# Editing a minibinder against a DNA mismatch repair protein

The starting design was a 94-residue minibinder, modelled with its second strand lying along a strand of its target, a DNA mismatch repair protein. All structures and binding effects here were computed rather than measured.

Target sequence: MIVLTDTIAPHLTRPTPLRLHPASFGLWRVLDARGRIVGHLERVGDDTLERWRARRLNPLRREFQTLGDFWSPDDALECIRYA

Starting design: SLEEALKEIEEKYKEALKNKENLTLEIEFSEKRAEKVKEVAEEIRKELGDKGSKLAPALKVNPGGSISLIVFISSENLEEYYKKIKEIIKKVFS

In silico complex, binder last:
């Protein structure tokens, strides 16, 4: 039996009001406290160059805009929160 | 250059202070400076950012490999935090 770990989930080390819900392999919806989608968080790269791609929903344009890649998922979420 | 970057953020700071607005700073550093930029972010968090503050530095990896330090400063703390952030940057890069 090979144990496949789903430990690709973001390991968050700082408190955040944002919630993460899996959307597909390596991709999470980012929700606010009211359960509304405010962005996406995507794991990119491999185990040695793992990065977290943040996208924020622009409510006026109804589009997700890429904010950038971050070494830390905490940082990615902070940018979604404050962008 | 660092000097040029510091001048640009000073102009943004002055405008935010005048308008009493929140300030988002983005300072881009070459890849070679990544360790010093991480040190700056760590020092900012240690001194300013972890205890109810809206100051939350982030490190963005840009497509060409450069690193952006992103700092969110609330208008309520603008002058104090901006001054301290500049001091930290100058100290680490001195």
């Amino acid at each position: 039996m090979i144990v496949l770990t789903d430990t690709i989930a973001p390991h968050l080390t700082r408190p955040t009001p944002l919630r993460l819900h899996p959307a597909s392999f390596g991709l999470w919806r980012v929700l606010d406290a009211r359960g509304r989608i405010v962005g996406h968080l995507e794991r990119v790269g491999d185990d040695t160059l793992e990065r977290w791609r943040a996208r924020r929903l622009n409510p006026l344009r109804r589009e997700f805009q890429t904010l950038g890649d971050f070494w830390s998922p905490d940082d990615a979420l902070e940018c979604i929160r404050y962008a | 250059s660092l000097e040029e970057a510091l001048k640009e953020i000073e102009e943004k700071y002055k405008e935010a202070l005048k308008n009493k607005e929140n300030l988002t700073l983005e300072i881009e550093f070459s890849e070679k400076r990544a360790e010093k930029v991480k040190e700056v972010a760590e020092e900012i968090r240690k001194e300013l950012g972890d205890k109810g503050s809206k100051l939350a530095p982030a490190l963005k990896v840009n497509p060409g490999g450069s690193i952006s330090l992103i700092v969110f400063i609330s208008s309520e703390n603008l002058e104090e935090y901006y001054k301290k952030i500049k001091e930290i940057i100058k100290k680490v890069f001195s």

Let's walk along that binder strand. A56 and A58 rested against E78 and D75 on a target helix. L59 made a backbone hydrogen bond to target D75, K60 lay across target G68 and F70, and V61 paired backbones with target D69 while touching target R51.

Binder K38, L59, V61 and I67 all gathered around W71, a tryptophan on a target loop. Further along, binder R45 formed a salt bridge with target D75, close to the like-charged target R14, and binder F72 met target C79 and Y82.

Each candidate was compared with the parent sequence, meaning the best design at that point.

## F72Y

Swapping in F72Y gave a weaker predicted binder. The phenylalanine, on the binder's third strand, had leaned on target C79 and Y82; with tyrosine, the complex could not be placed reliably. Tyrosine adds only a hydroxyl, so we might infer that a polar tip suited this largely nonpolar patch poorly.

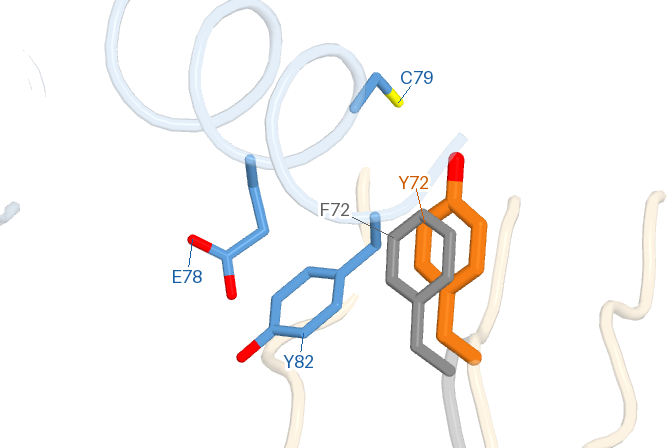
F72Y near target E78, C79 and Y82, with the old side chain gray, the new one orange and target residues blue. In every panel, a dashed line is a polar contact in that particular model; the text counts only contacts that most of the models share.

## K60Q/F93I

The K60Q/F93I edits severely compromised predicted affinity, leaving no dependable binding arrangement. Binder K60 had covered target G68 and F70, whereas F93, in the binder's third helix, had no lasting contact. That made the loss of lysine's long, charged side chain the likelier cause, though the edits were not separated.

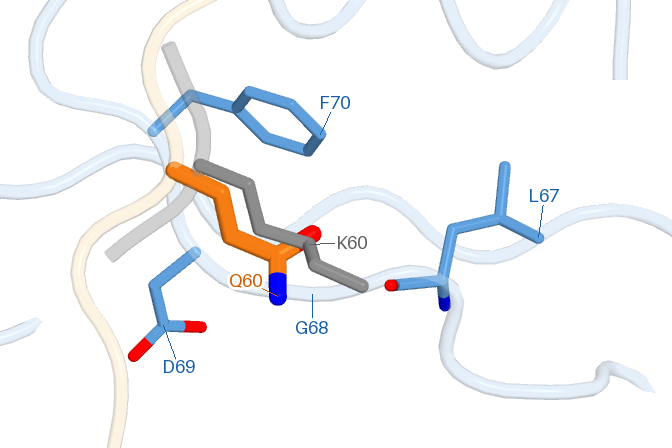
K60Q beside target L67, G68, D69 and F70.

## E39K/K54N/A58S/S74G

As for E39K/K54N/A58S/S74G, the candidate was predicted to bind far worse, and its placement became uncertain. Binder E39 and S74 had made no regular contact, and K54 had only grazed target Y82. A58 had sat directly against target D75. A hydroxyl may have been awkward there, but any of the four edits could have contributed.

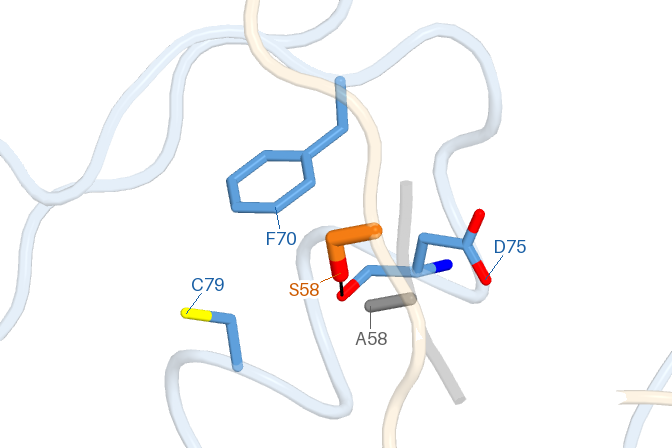
A58S with target F70, D75 and C79.

## K60W

The outcome of K60W was a greatly destabilized complex in the prediction. Here we had position 60 on its own. Lysine had stretched over target G68 and F70, while tryptophan yielded no trustworthy fit. A broad, rigid ring was perhaps unable to follow the target strand as a slender chain could, and the lost charge may also have mattered.

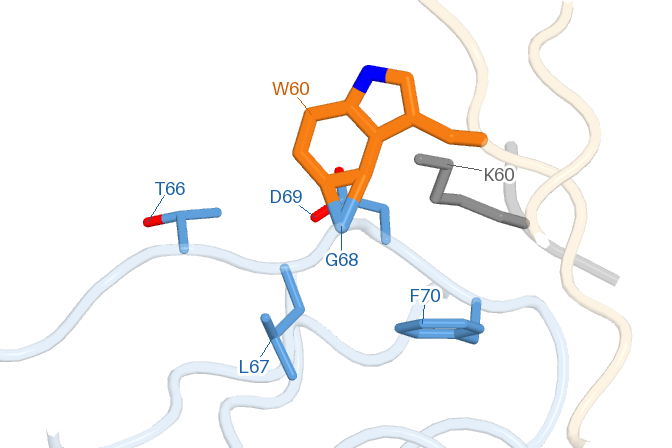
K60W alongside the target stretch from T66 to F70.

## L59N/V61D

When L59N/V61D was introduced into the parent sequence, predicted binding declined steeply. Both original side chains had pressed against target W71, and the candidate had no settled position on the target. Asparagine and aspartate are costly to remove from water, so they probably made poor neighbours for the tryptophan ring. The starting design remained the parent sequence.

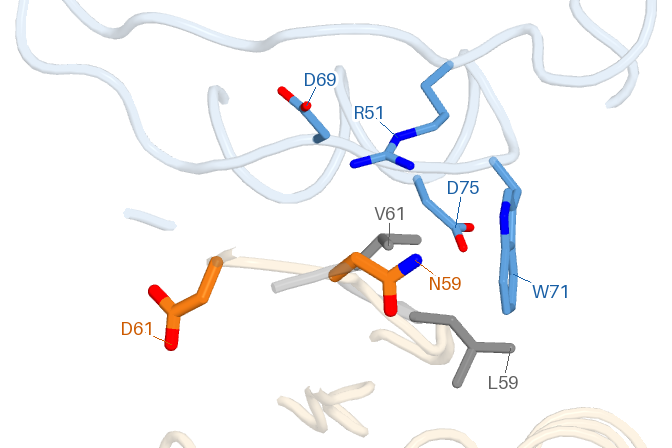
L59N/V61D laid onto the earlier design's pose, with target R51, D69, W71 and D75.

## I67V/K90E

For I67V/K90E, the verdict on predicted affinity was up, and both edits were carried forward. On the binder's third strand, valine kept isoleucine's contact with target W71 using one less carbon. Position 90, in the third helix, had no regular target contact before or after. The smaller side chain may have fitted more comfortably, but the contacts did not show which edit helped.

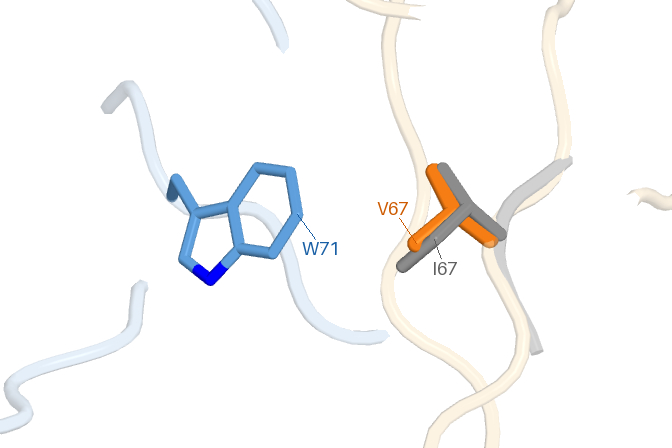
I67V next to target W71.

## K38M/K54I/A56N/K60L

With K38M/K54I/A56N/K60L swapped in, we got a much weaker predicted binder that could not be positioned with confidence. All four sites had touched the target: K38 at W71, K54 at Y82, A56 at E78, and K60 at G68 and F70. Removing three lysines may have weakened attraction to the acidic residues on this face, although the blame could not be divided.

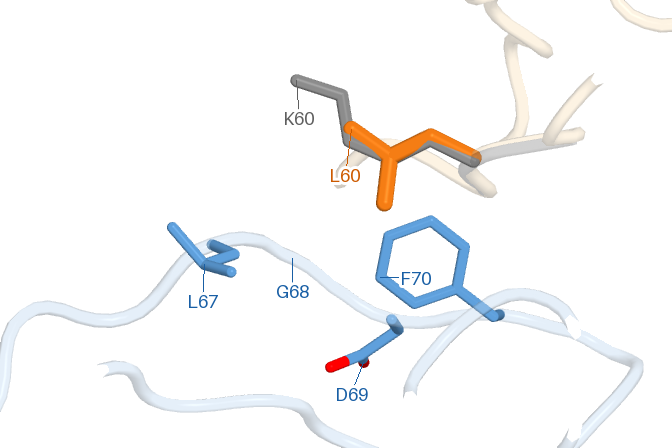
K60L superimposed on the earlier design's pose, beside target L67, G68, D69 and F70.

## P57A

The P57A edit boosted predicted affinity and joined the parent sequence. Proline, in the binder's second strand, had only brushed target D75. Alanine brushed target R14 and D75, and binder K54 lost its contact with target Y82, so contacts hardly explained the gain. Proline restricts the backbone and lacks an amide hydrogen, and replacing it plausibly let the strand adopt a better shape.

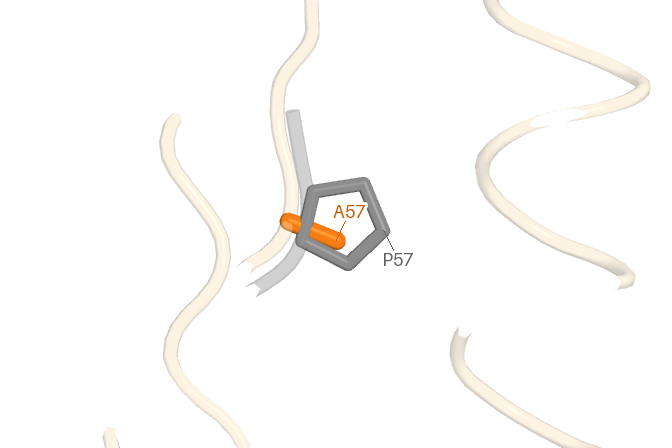
P57A, with no target residue close enough to be drawn.

## V61N

As for V61N, the binder ended up with far worse predicted binding. Asparagine preserved the backbone hydrogen bond to target D69 and still touched target R51 and W71, but it lost valine's contact with target F70. Backbone pairing was apparently insufficient: this position seemed to need a nonpolar side chain beside those aromatic residues too.

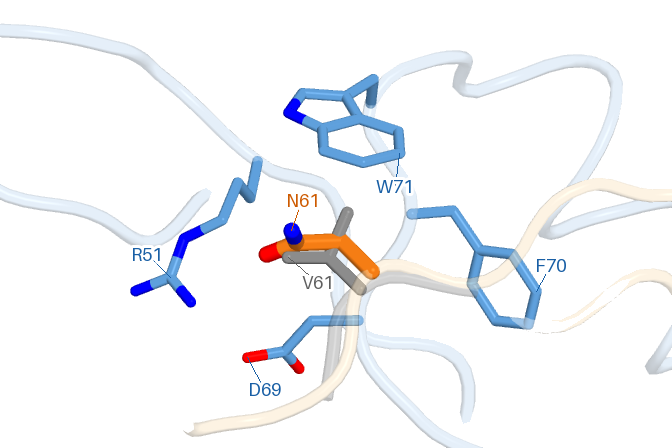
V61N among target R51, D69, F70 and W71.

## A56Y/V67I

The predicted result of A56Y/V67I was a much less stable complex. Alanine had touched target Y82, and tyrosine reached both E78 and Y82. Binder S53 gained packing and a backbone hydrogen bond with target Y82, while binder F72 lost its hold on that residue. The restored I67 still met target W71.

Notice that new contacts did not mean a better design. The large ring may have displaced a more useful interaction, though the reversal at position 67 could also have cost something.

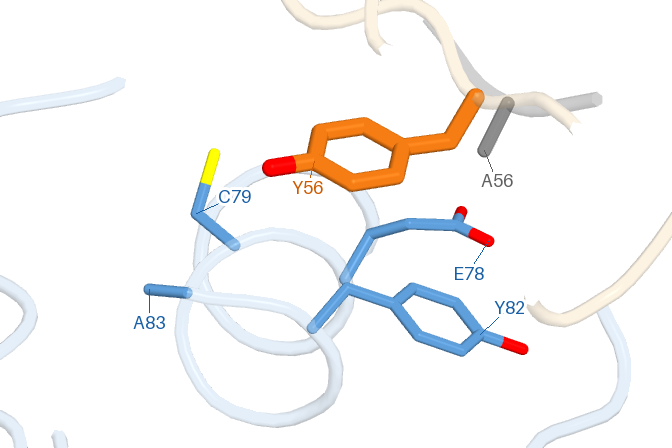
A56Y with target E78, C79, Y82 and A83.

## A58I/L59P/K60V/V61A

When A58I/L59P/K60V/V61A went into the parent sequence, predicted binding declined. Binder I58 spread beyond target D75 to F70, E78 and C79. V60 kept lysine's packing partners, and A61 kept the backbone bond to target D69 but no longer reached target R51 or F70.

P59 still touched target W71, but the backbone hydrogen bond to target D75 was gone, as expected for a residue without an amide hydrogen. That loss was one plausible cause among four simultaneous changes.

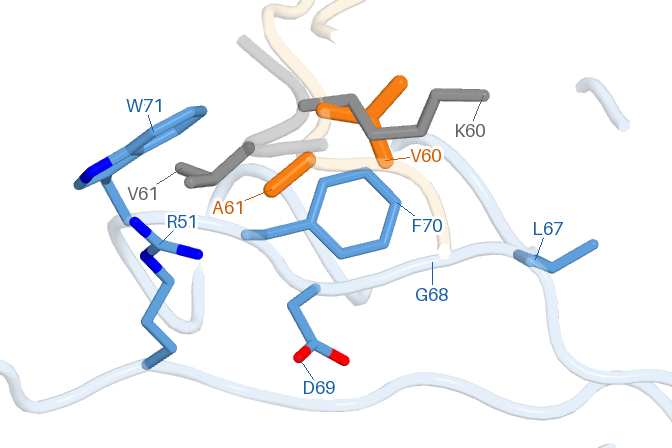
V61A and K60V with target R51 and the stretch from L67 to W71.

## V67M/F72Y

With V67M/F72Y, predicted affinity went sharply down. This time Y72 retained the contacts with target C79 and Y82. Methionine, however, only skimmed target W71, and binder K38 and L59 both lost contact with that ring, although V61 gained packing against target D69. The longer side chain may have disturbed the cluster around the tryptophan, but remember that F72Y had already been unfavorable alone.

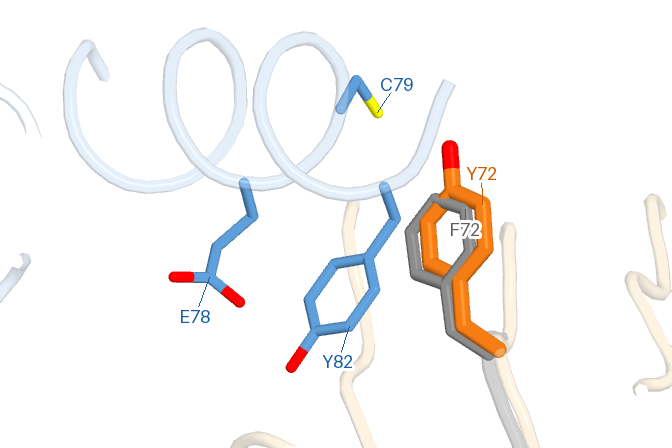
F72Y beside target E78, C79 and Y82.

## E26I/A58T/K60A/V61I

Swapping in E26I/A58T/K60A/V61I produced a far weaker predicted binder with no reliable placement. E26, on the binder's first strand, had lacked a stable contact. The other edits added bulk against target D75, shortened the side chain over target G68 and F70, and enlarged the one beside target W71. Together they may have spoiled the second strand's close fit.

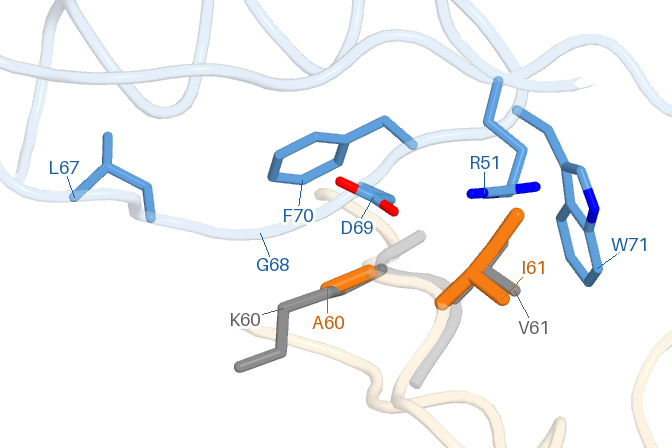
V61I and K60A near target R51, G68, D69, F70 and W71.

## A34E/R45D/G52R/K60E

The A34E/R45D/G52R/K60E edits badly compromised predicted affinity, and the arrangement of the complex became uncertain. Binder A34 had lightly touched target W71, and G52 had made a backbone hydrogen bond to target Y82. R45D replaced the salt-bridge partner of target D75 with another acid, while K60E reversed a charge near target D69. Repulsion was a reasonable suspect, though no edit was isolated.

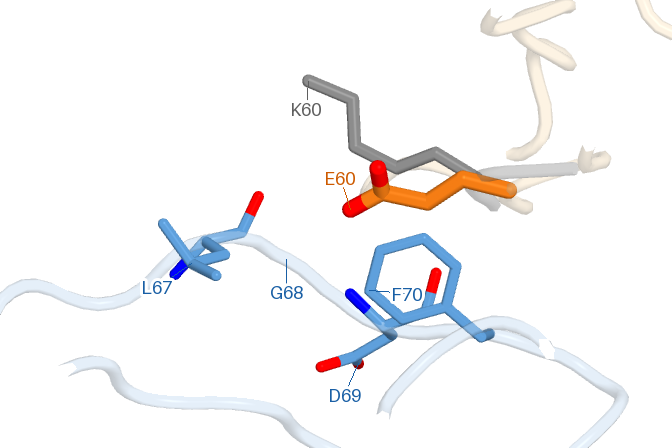
K60E laid onto the earlier design's pose, with target L67, G68, D69 and F70.

## A5S/L59M/Y81N/Y82F

As for A5S/L59M/Y81N/Y82F, the candidate was predicted to bind better, and all four edits entered the parent sequence. This Y82 was the binder's own, and like binder positions 5 and 81, it sat in a helix without lasting target contact.

M59 preserved both the packing against target W71 and the backbone bond to target D75, while binder K38 lost its contact with the tryptophan. Flexible, nonpolar methionine may have fitted the ring better, but the credit belonged to the group.

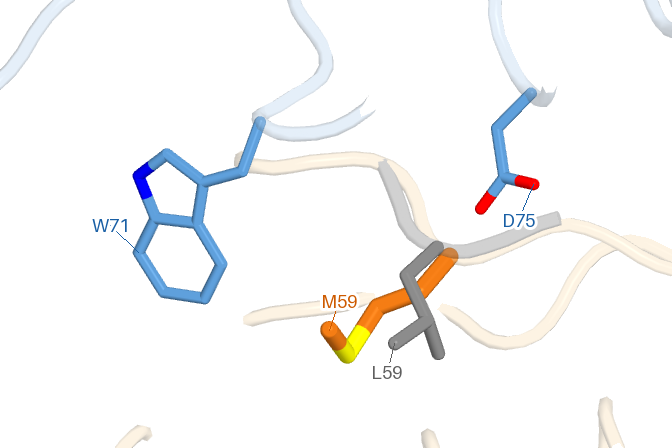
L59M with target W71 and D75.

## K60V/V67I

The outcome of K60V/V67I was strong destabilization of the modelled complex, with no convincing binding position. Binder K60 had lain on target G68 and F70, and V67 on target W71. Each edit had already appeared in an unfavorable combination that still kept its local contacts. Both parent residues therefore seemed preferable, without either edit being clearly responsible.

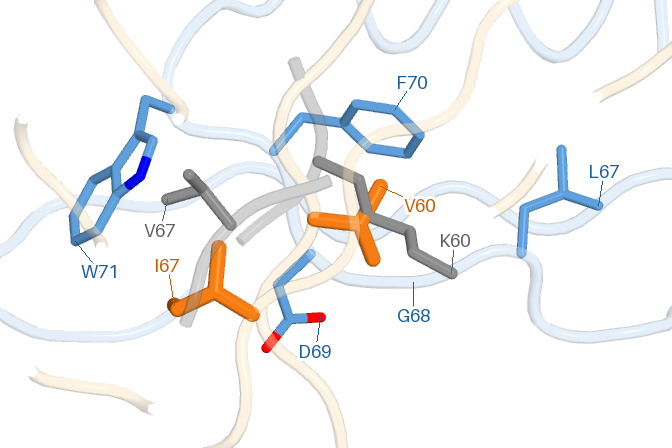
K60V/V67I along the target segment from L67 to W71.

## V61D

When V61D was introduced alone, predicted binding fell a long way. Aspartate kept the backbone bond to target D69, formed a salt bridge with target R51 and hydrogen-bonded to target W71. Binder K38 regained target W71, and binder I70 reached target F70.

Against that, valine's packing on target F70 and W71 disappeared, and binder K60 left target G68. As with asparagine, polar chemistry apparently could not make up for the lost nonpolar fit.

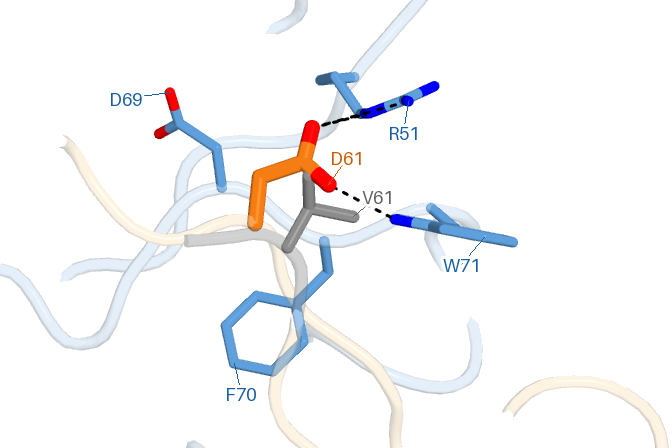
V61D among target R51, D69, F70 and W71.

## A57G

For A57G, the call on predicted affinity was down, by a large margin. Glycine made the same faint contacts with target R14 and D75 and also grazed E78, while binder I70 gained contact with target C79. None of that explained the drop. Glycine favors strands poorly and may have left this one too flexible, where proline had perhaps constrained it too much.

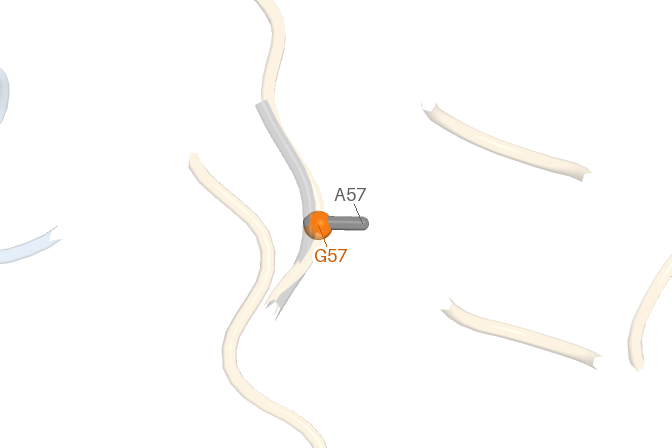
A57G, with no target residue near enough to appear.

## The resulting design and what the target favored

The best design carried A5S/P57A/L59M/I67V/Y81N/Y82F/K90E. It was predicted to bind far better than the start, with a confidently modelled interface.

Final sequence: SLEESLKEIEEKYKEALKNKENLTLEIEFSEKRAEKVKEVAEEIRKELGDKGSKLAAAMKVNPGGSVSLIVFISSENLEENFKKIKEIIEKVFS

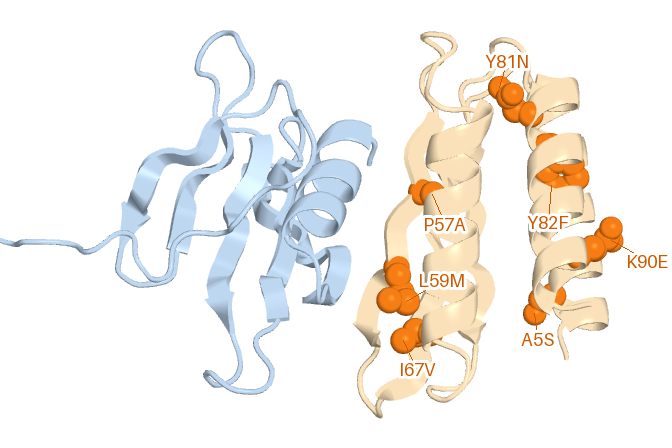
The whole final complex, with the target pale blue, the binder pale orange and side chains that differ from the start as orange spheres.

So what did this target want? The predictions favored a binder strand held by backbone hydrogen bonds from position 59 to target D75 and from position 61 to target D69. Alanine at binder position 57 did better than proline or glycine. Around target W71, the favored surface was nonpolar and modest in size, made of binder A34, M59, V61 and V67.

The best design also kept K60 across target G68 and F70, R45 paired with target D75, and F72 against target C79 and Y82. Small alanines remained at binder positions 56 and 58, although these, like R45, were only changed alongside other edits.

The predictions argued most directly against asparagine or aspartate at binder position 61, tryptophan at 60, tyrosine at 72 and glycine at 57. More tentatively, they disfavored proline at 59, larger residues at 56, 58 and 67, and acids at 45 and 60. Above all, they favored preserving the strand and its nonpolar fit around target W71, even over edits that offered new contacts.